Side chains at the interface of a minibinder and a hemin binding protein

The starting design is a 64-residue minibinder with three helices, modelled against a hemin binding protein from Gammaproteobacteria. All structures and outcomes here come from computation, and none from experiment.

Target sequence: MMFKSKLATFVGALVLAGSSFAAQGIPQSCPGINAIQSEGLPNAGEIFQGMYLAYNVSNYATPSNWVFIMGPVMADSEEMALESSNGLLATMSGTPEPQNDNEGNWICEYDTNEPNVAALAIQADDMISPLRMARYLRRAH

Starting design: QRKEFLSRLTEKQYENFKKFLRNFYKSIVENSSHMSEEAEEIVSDEEIEEVFYIFYEIYERFSN

Predicted starting complex, target first:
Amino acid sequence: MMFKSKLATFVGALVLAGSSFAAQGIPQSCPGINAIQSEGLPNAGEIFQGMYLAYNVSNYATPSNWVFIMGPVMADSEEMALESSNGLLATMSGTPEPQNDNEGNWICEYDTNEPNVAALAIQADDMISPLRMARYLRRAH
Amino acid sequence: QRKEFLSRLTEKQYENFKKFLRNFYKSIVENSSHMSEEAEEIVSDEEIEEVFYIFYEIYERFSN
Repeated sequence: MMFKSKLATFVGALVLAGSSFAAQGIPQSCPGINAIQSEGLPNAGEIFQGMYLAYNVSNYATPSNWVFIMGPVMADSEEMALESSNGLLATMSGTPEPQNDNEGNWICEYDTNEPNVAALAIQADDMISPLRMARYLRRAH
Repeated sequence: QRKEFLSRLTEKQYENFKKFLRNFYKSIVENSSHMSEEAEEIVSDEEIEEVFYIFYEIYERFSN
């Protein structure tokens, strides 16, 4: 009930060149957690001083392409960040519905055992800007 | 606050973040049929600094 204002707060200015990579329809459902968990998180990168984001790009057996992002996680290395993130992925729950950010982007939010760690699937038709990604992660706390 | 934080960023931190952006957007492009590979080159320096500041705010919350 109180999250409409938080969602609007998370929608920041999108600074990207070009449009989406390929046109895709409006998603009817979010990726299932079993599909996300079965692929795991093969990629992680340090974004700031021991703070990492883990991610995977897949259609997750849906008609859409998605980027799934988990983070931030604090770790001493990429290998440790992957281990930690995949551990949290195993605790993931939720059957979210796709939410529109009022600019045509479709986002799914999932739950984990760590409330400070966001788990998001974003329809990859729209290039997500680093600024928007950071804003979503900030508000997940 | 922001000015002090930004003045303390190192070239290594900028390069690590650019590496993350390049790899992240490369993953997205490789799952598309005809998209650009240089997504990180379209991100302005001002946007990069704002992103760093937001992640600093997140880092501070993790530190309590």

The binder's second helix lays Phe17, Phe20 and Phe24 across the target's strands, over Ile47, Leu53, Tyr55 and Val67. Its third helix sets Val51, Ile54, Phe55 and Ile58 against the target helix running from Pro130 to Arg138. From the first helix, Phe5 reaches the target's Phe48.

Each mutant is made from the best design so far and compared with it. Substitutions, always in the binder, carry forward only when they improve the prediction.

What follows from changing Leu9 to Phe, in the loop after the first helix? Predicted stability stays about the same. Leu9 only grazes the target's Phe48, whereas the new ring packs against it. Binder Phe5 loses that same partner, so one aromatic contact may simply replace another.

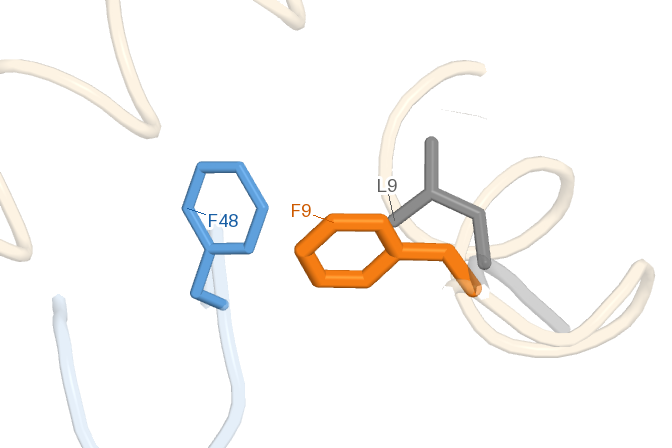
Leu9 to Phe beside target Phe48, with the old side chain gray, the new one orange and target residues blue. Only one of the repeated predictions is pictured each time, with dashes for its possible hydrogen bonds; the text counts only contacts that most of the models share.

How does the binder fare with Phe17 to Leu, Ser32 to Gly and Glu57 to Tyr? The modelled complex is about as stable as before. Leu17 gives up packing on target Ile47, loop residue Gly32 merely brushes target Asn65, and Tyr57 packs on target Arg138 in place of a salt bridge. These losses seem affordable together, though the contacts do not show why.

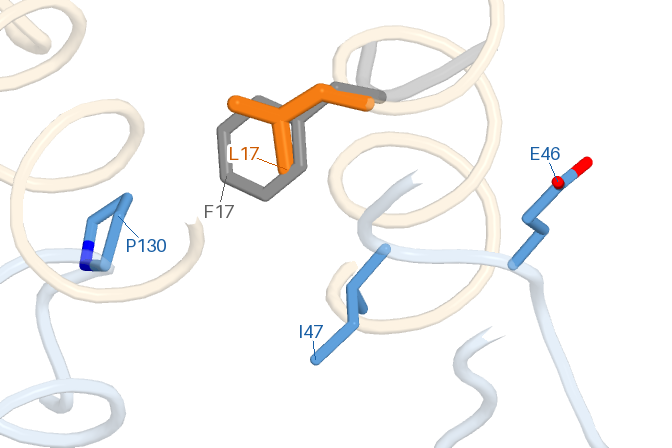
Phe17 to Leu, with target Glu46, Ile47 and Pro130.

What about Phe24 to Leu and Tyr25 to Phe, neighbors in the second helix? No clear change in stability is predicted, but the mutant's placement is uncertain. Originally, Phe24 packs on target Tyr55, Val67, Ile69 and Met133, and Tyr25 hydrogen bonds to the backbone of target Ile128 and Ser129. What the replacements touch cannot be established.

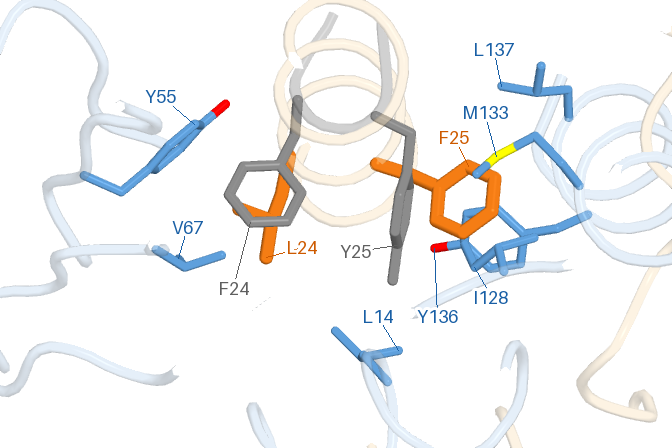
Phe24 to Leu and Tyr25 to Phe, with target residues including Tyr55, Val67, Ile128 and Met133.

What does Ser32 to Asn do in the loop after the second helix? It is predicted to stabilize the complex greatly. Serine has no lasting partner, while the longer asparagine hydrogen bonds to the backbone of target Ala124, and binder Met35 now packs on target Asp126. The amide plausibly helps seat one loop against the other. This mutant becomes the best design so far.

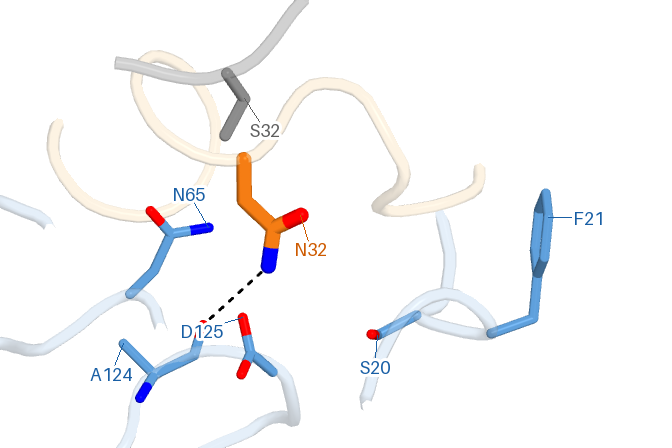
Ser32 to Asn, with target residues including Asn65, Ala124 and Asp125.

How do Phe62 to Arg and Ser63 to Phe affect the end of the third helix? Together they are predicted to stabilize the complex, and both are kept. Phe63 takes over from Phe62 on target Pro72 and Met74 and also reaches target Met51, where serine contributed no steady contact. Arg62 hydrogen bonds to the backbone of target Asn116, Leu137 and Arg138. The pair apparently adds polar anchoring while preserving hydrophobic cover, even though binder Asn32 loses its bond to target Ala124.

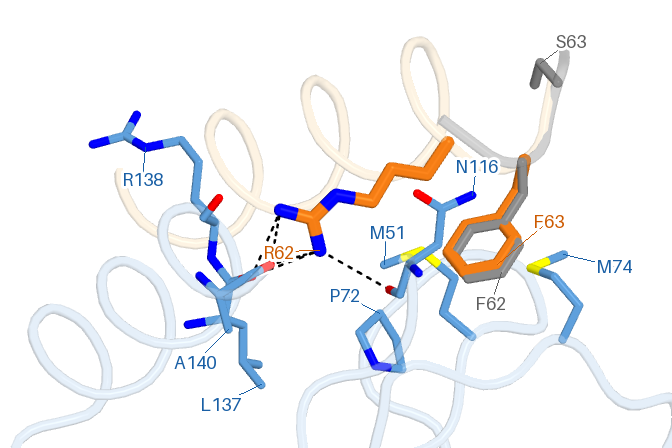
Phe62 to Arg and Ser63 to Phe, with target residues including Pro72, Met74, Asn116 and Arg138.

What is the effect of Phe5 to Met in the first helix? The substitution is predicted to destabilize the complex. Phenylalanine packs on target Phe48, but methionine finds no steady contact. A flat ring probably covers that aromatic side chain better than a flexible chain does.

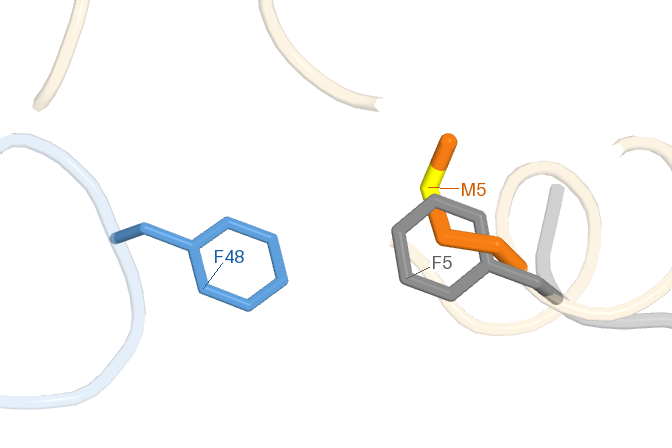
Phe5 to Met beside target Phe48.

What happens with Ala39 to Val and Ile42 to Leu in the long loop, plus Tyr59 to Phe? The prediction is a destabilized complex. Val39 loses alanine's packing on target Met127, which position 42 only skims either way. Phe59 retains target Met51 and Met74 and adds Phe48, while binder Phe55 loses target Met51. Poorer loop packing could be responsible, but no substitution is tested alone.

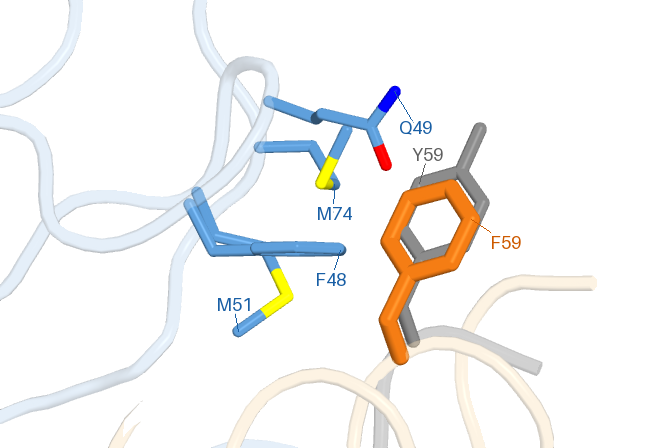
Tyr59 to Phe, with target Phe48, Gln49, Met51 and Met74.

How does Ile58 to Met play out in the third helix? It leaves predicted stability essentially unchanged. Methionine keeps isoleucine's packing on target Leu137 and Arg138 and extends to Pro72. Either hydrophobic shape seems adequate here.

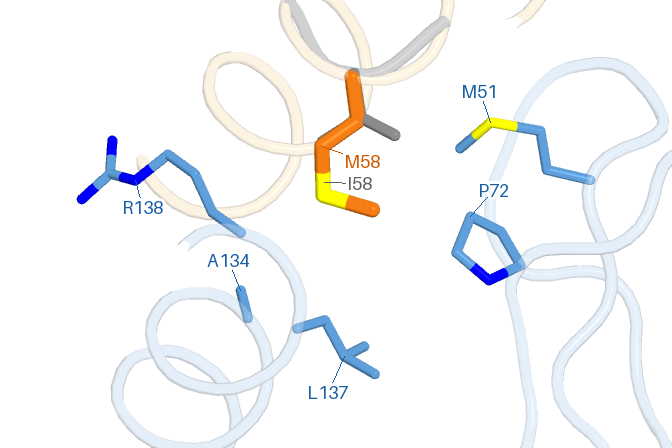
Ile58 to Met, with target residues including Pro72, Leu137 and Arg138.

What comes of combining Gln13 to Thr, Tyr25 to Phe and Asn32 to Ser? This mutant is predicted to destabilize the complex severely. Thr13 packs more closely on target Phe48 and Gln49, but Phe25, lacking a hydroxyl, loses the hydrogen bond to target Ile128's backbone and rests on Pro130. Ser32 makes only glancing contact. The binder shifts, and its Phe55 leaves target Phe48 and Met51. Reversing the earlier gain at position 32 may contribute, though the blame cannot be divided.

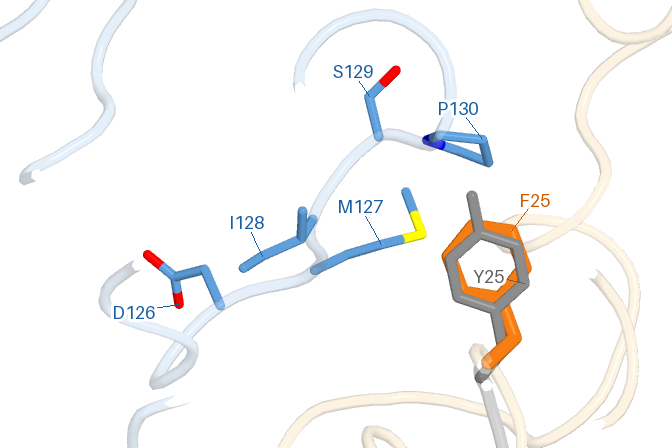
Tyr25 to Phe, with the target stretch from Asp126 to Pro130.

What if Ser27 to Asn in the second helix accompanies Phe55 to Val in the third? A large destabilization is predicted. Asn27 hydrogen bonds to target Tyr55, which serine hardly reaches. Val55 keeps target Ile47 and Phe48 but loses Met51 and Ala134, and the binder moves. Valine is probably too small to bridge the target's strands and helix, although the pair is only tested together.

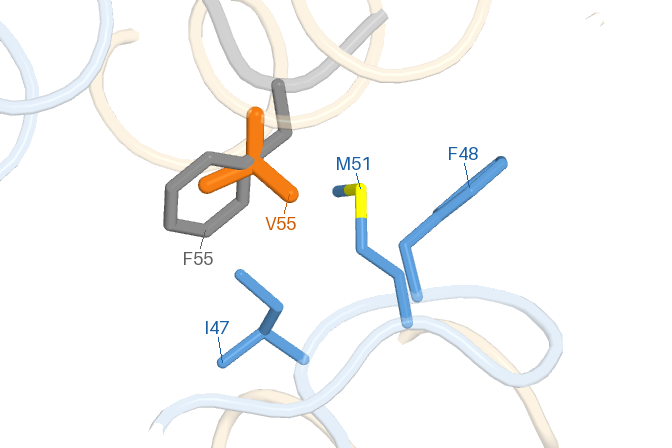
Phe55 to Val, with the old binder laid onto the new pose and target Ile47, Phe48 and Met51.

What does Glu50 to Ser change in the third helix? Predicted stability hardly moves. Both side chains only brush target Leu131, while binder Glu47 gains a hydrogen bond to that residue's backbone. Position 50 appears to bear little load.

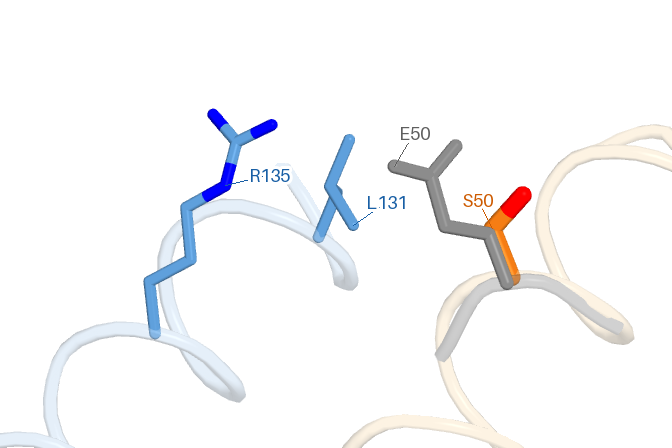
Glu50 to Ser, with target Leu131 and Arg135.

How does the second helix respond to Phe24 to Tyr and Ile28 to Glu? The pair is predicted neither to stabilize nor to destabilize the complex appreciably. Tyr24 keeps most of phenylalanine's packing and hydrogen bonds to target Ile128's backbone, a bond that binder Tyr25 loses. Glu28 packs on target Val57, Val67 and Met127, where isoleucine sat loosely. The binder shifts, and gains and losses seem to cancel.

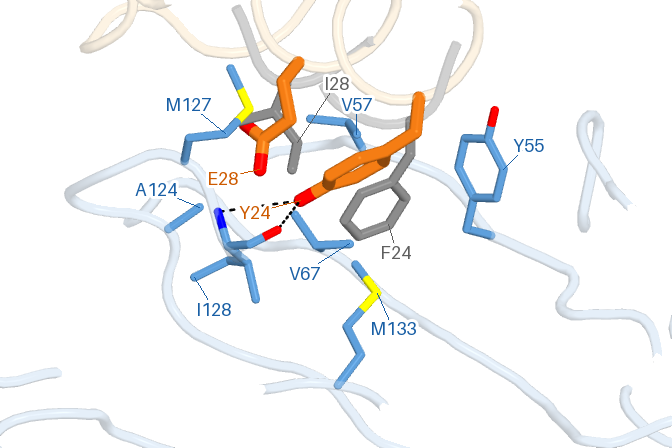
Phe24 to Tyr and Ile28 to Glu, with target residues including Tyr55, Val57, Val67 and Ile128.

And Phe24 to Leu together with Glu57 to Pro? These are predicted to destabilize the complex. Leu24 holds target Tyr55 and Val67 but falls short of Ile69 and Met133. Pro57 loses the salt bridge to target Arg138, and as the binder shifts, its Arg62 releases the backbone of target Leu137 and Arg138. Proline lacks the backbone hydrogen a helix needs, making it a reasonable suspect, since earlier mutants containing Leu24 or Tyr57 show no clear penalty.

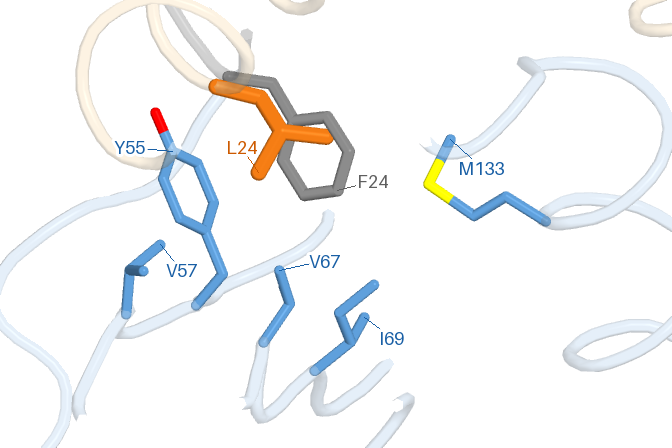
Phe24 to Leu, with target residues including Tyr55, Val67, Ile69 and Met133.

What results from Ile28 to Leu, Asn31 to Lys and Asn32 to Ser, around the end of the second helix? The computed stability is much the same. Leu28 and Lys31 turn light contacts with target Val57 into packing, and Lys31 hydrogen bonds to its backbone. Ser32 has no steady partner. The new contacts may compensate, so asparagine is not indispensable in every setting.

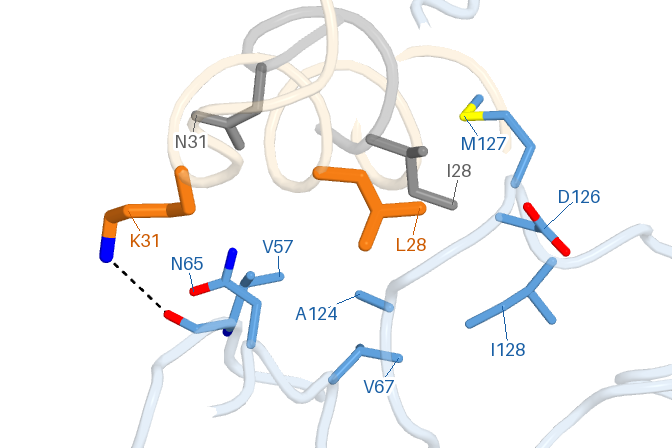
Ile28 to Leu and Asn31 to Lys, with target residues including Val57, Asn65 and Val67.

What do Gln13 to Asp, Tyr25 to Glu and Arg61 to Glu do together? They are predicted to stabilize the complex, giving a new best design so far. Asp13 packs on target Phe48 and Gln49 and hydrogen bonds to the latter, where glutamine only grazed them. Glu25 trades tyrosine's hold on target Ile128 for packing on Met127, and binder Ile28 settles onto both. Position 61 has no steady target contact before or after. Closer fit at either end of the second helix may explain the gain, but no single substitution can claim it.

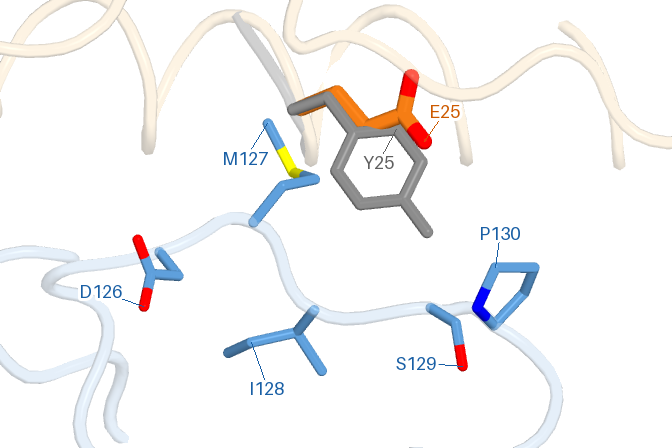
Tyr25 to Glu, with the target stretch from Asp126 to Pro130.

What does Asn23 to Asp do midway along the second helix? It makes little predicted difference to stability. These similarly shaped side chains both skim target Tyr55, so the added charge probably has little to interact with.

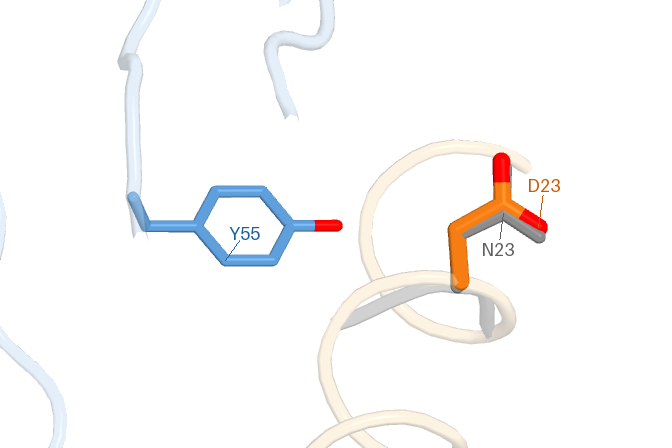
Asn23 to Asp beside target Tyr55.

How about Asn16 to Ala in the second helix, with His34 to Lys in the loop? The complex is predicted to be about equally stable. Ala16 cannot make asparagine's hydrogen bond to target Glu46, and neither residue at 34 engages the target steadily. Binder Asn32 also loses its bond to target Ala124. Such polar contacts may be worth little when water can replace them.

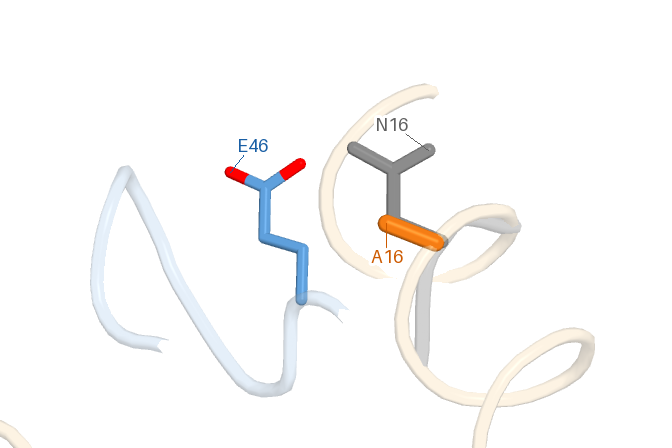
Asn16 to Ala beside target Glu46.

What happens with Val51 to Ser in the third helix? It is predicted to destabilize the complex strongly. Valine packs on target Pro130 and Leu131. Serine keeps Pro130 but exchanges packing on Leu131 for a hydrogen bond to its backbone, and binder Asp13 and Ile28 lose packing too. A small polar group seems a poor match for this hydrophobic patch.

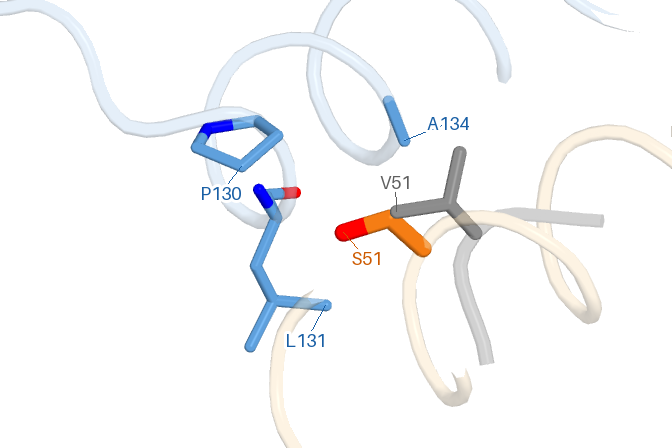
Val51 to Ser, with target Pro130, Leu131 and Ala134.

What if Val51 to Ser is paired with Glu57 to Gln? Again the predicted destabilization is large. Gln57 replaces the salt bridge to target Arg138 with a hydrogen bond and packing. Ser51 touches both target Pro130 and Leu131 here, so the loss probably reflects the quality of the packing more than its mere presence. Serine alone already carries a large penalty, leaving glutamine's effect unclear.

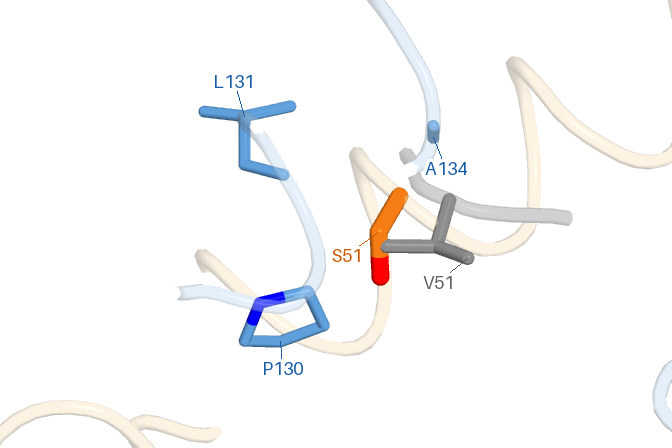
Val51 to Ser in the mutant that also carries Gln57, with target Pro130, Leu131 and Ala134.

The best design overall carries Gln13 to Asp, Tyr25 to Glu, Ser32 to Asn, Arg61 to Glu, Phe62 to Arg and Ser63 to Phe. It is predicted to form a far more stable complex than the starting design, with a confidently modelled interface.

Final design: QRKEFLSRLTEKDYENFKKFLRNFEKSIVENNSHMSEEAEEIVSDEEIEEVFYIFYEIYEERFN

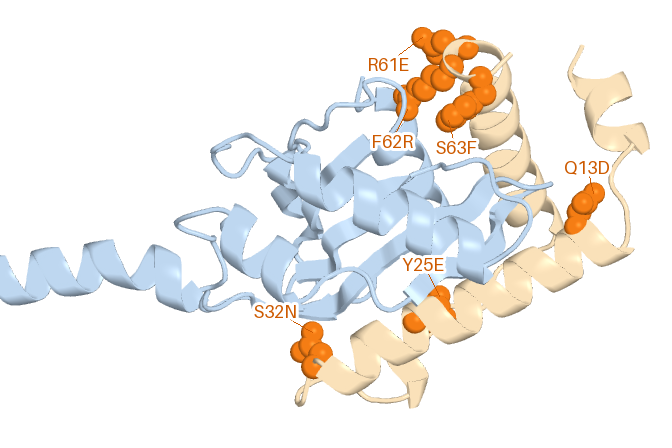
The whole final complex, with the target pale blue, the binder pale orange and side chains that differ from the start as orange spheres.

Against this target, the predictions favor a hydrophobic center with polar anchors around it. The clearest single-position evidence supports binder Val51 on target Pro130 and Leu131, Phe5 on target Phe48, and Asn32 beside the target backbone at Ala124. Aromatic rings at binder positions 20, 24 and 55 cover the target's strands and adjoining helix, though their individual contributions are not isolated. Binder Arg62 with Phe63 is favored as a pair, offering hydrogen bonds to the target backbone and a ring for target Pro72 and Met74. Acidic residues at 13, 25 and 61 are favored as a group.

Binder positions 9, 23, 50 and 58 tolerate the replacements tried, so extra contact alone is no promise of a predicted gain. The predictions argue against serine at 51 and methionine at 5 and, with less certainty, against shrinking Phe55 or putting proline into the third helix.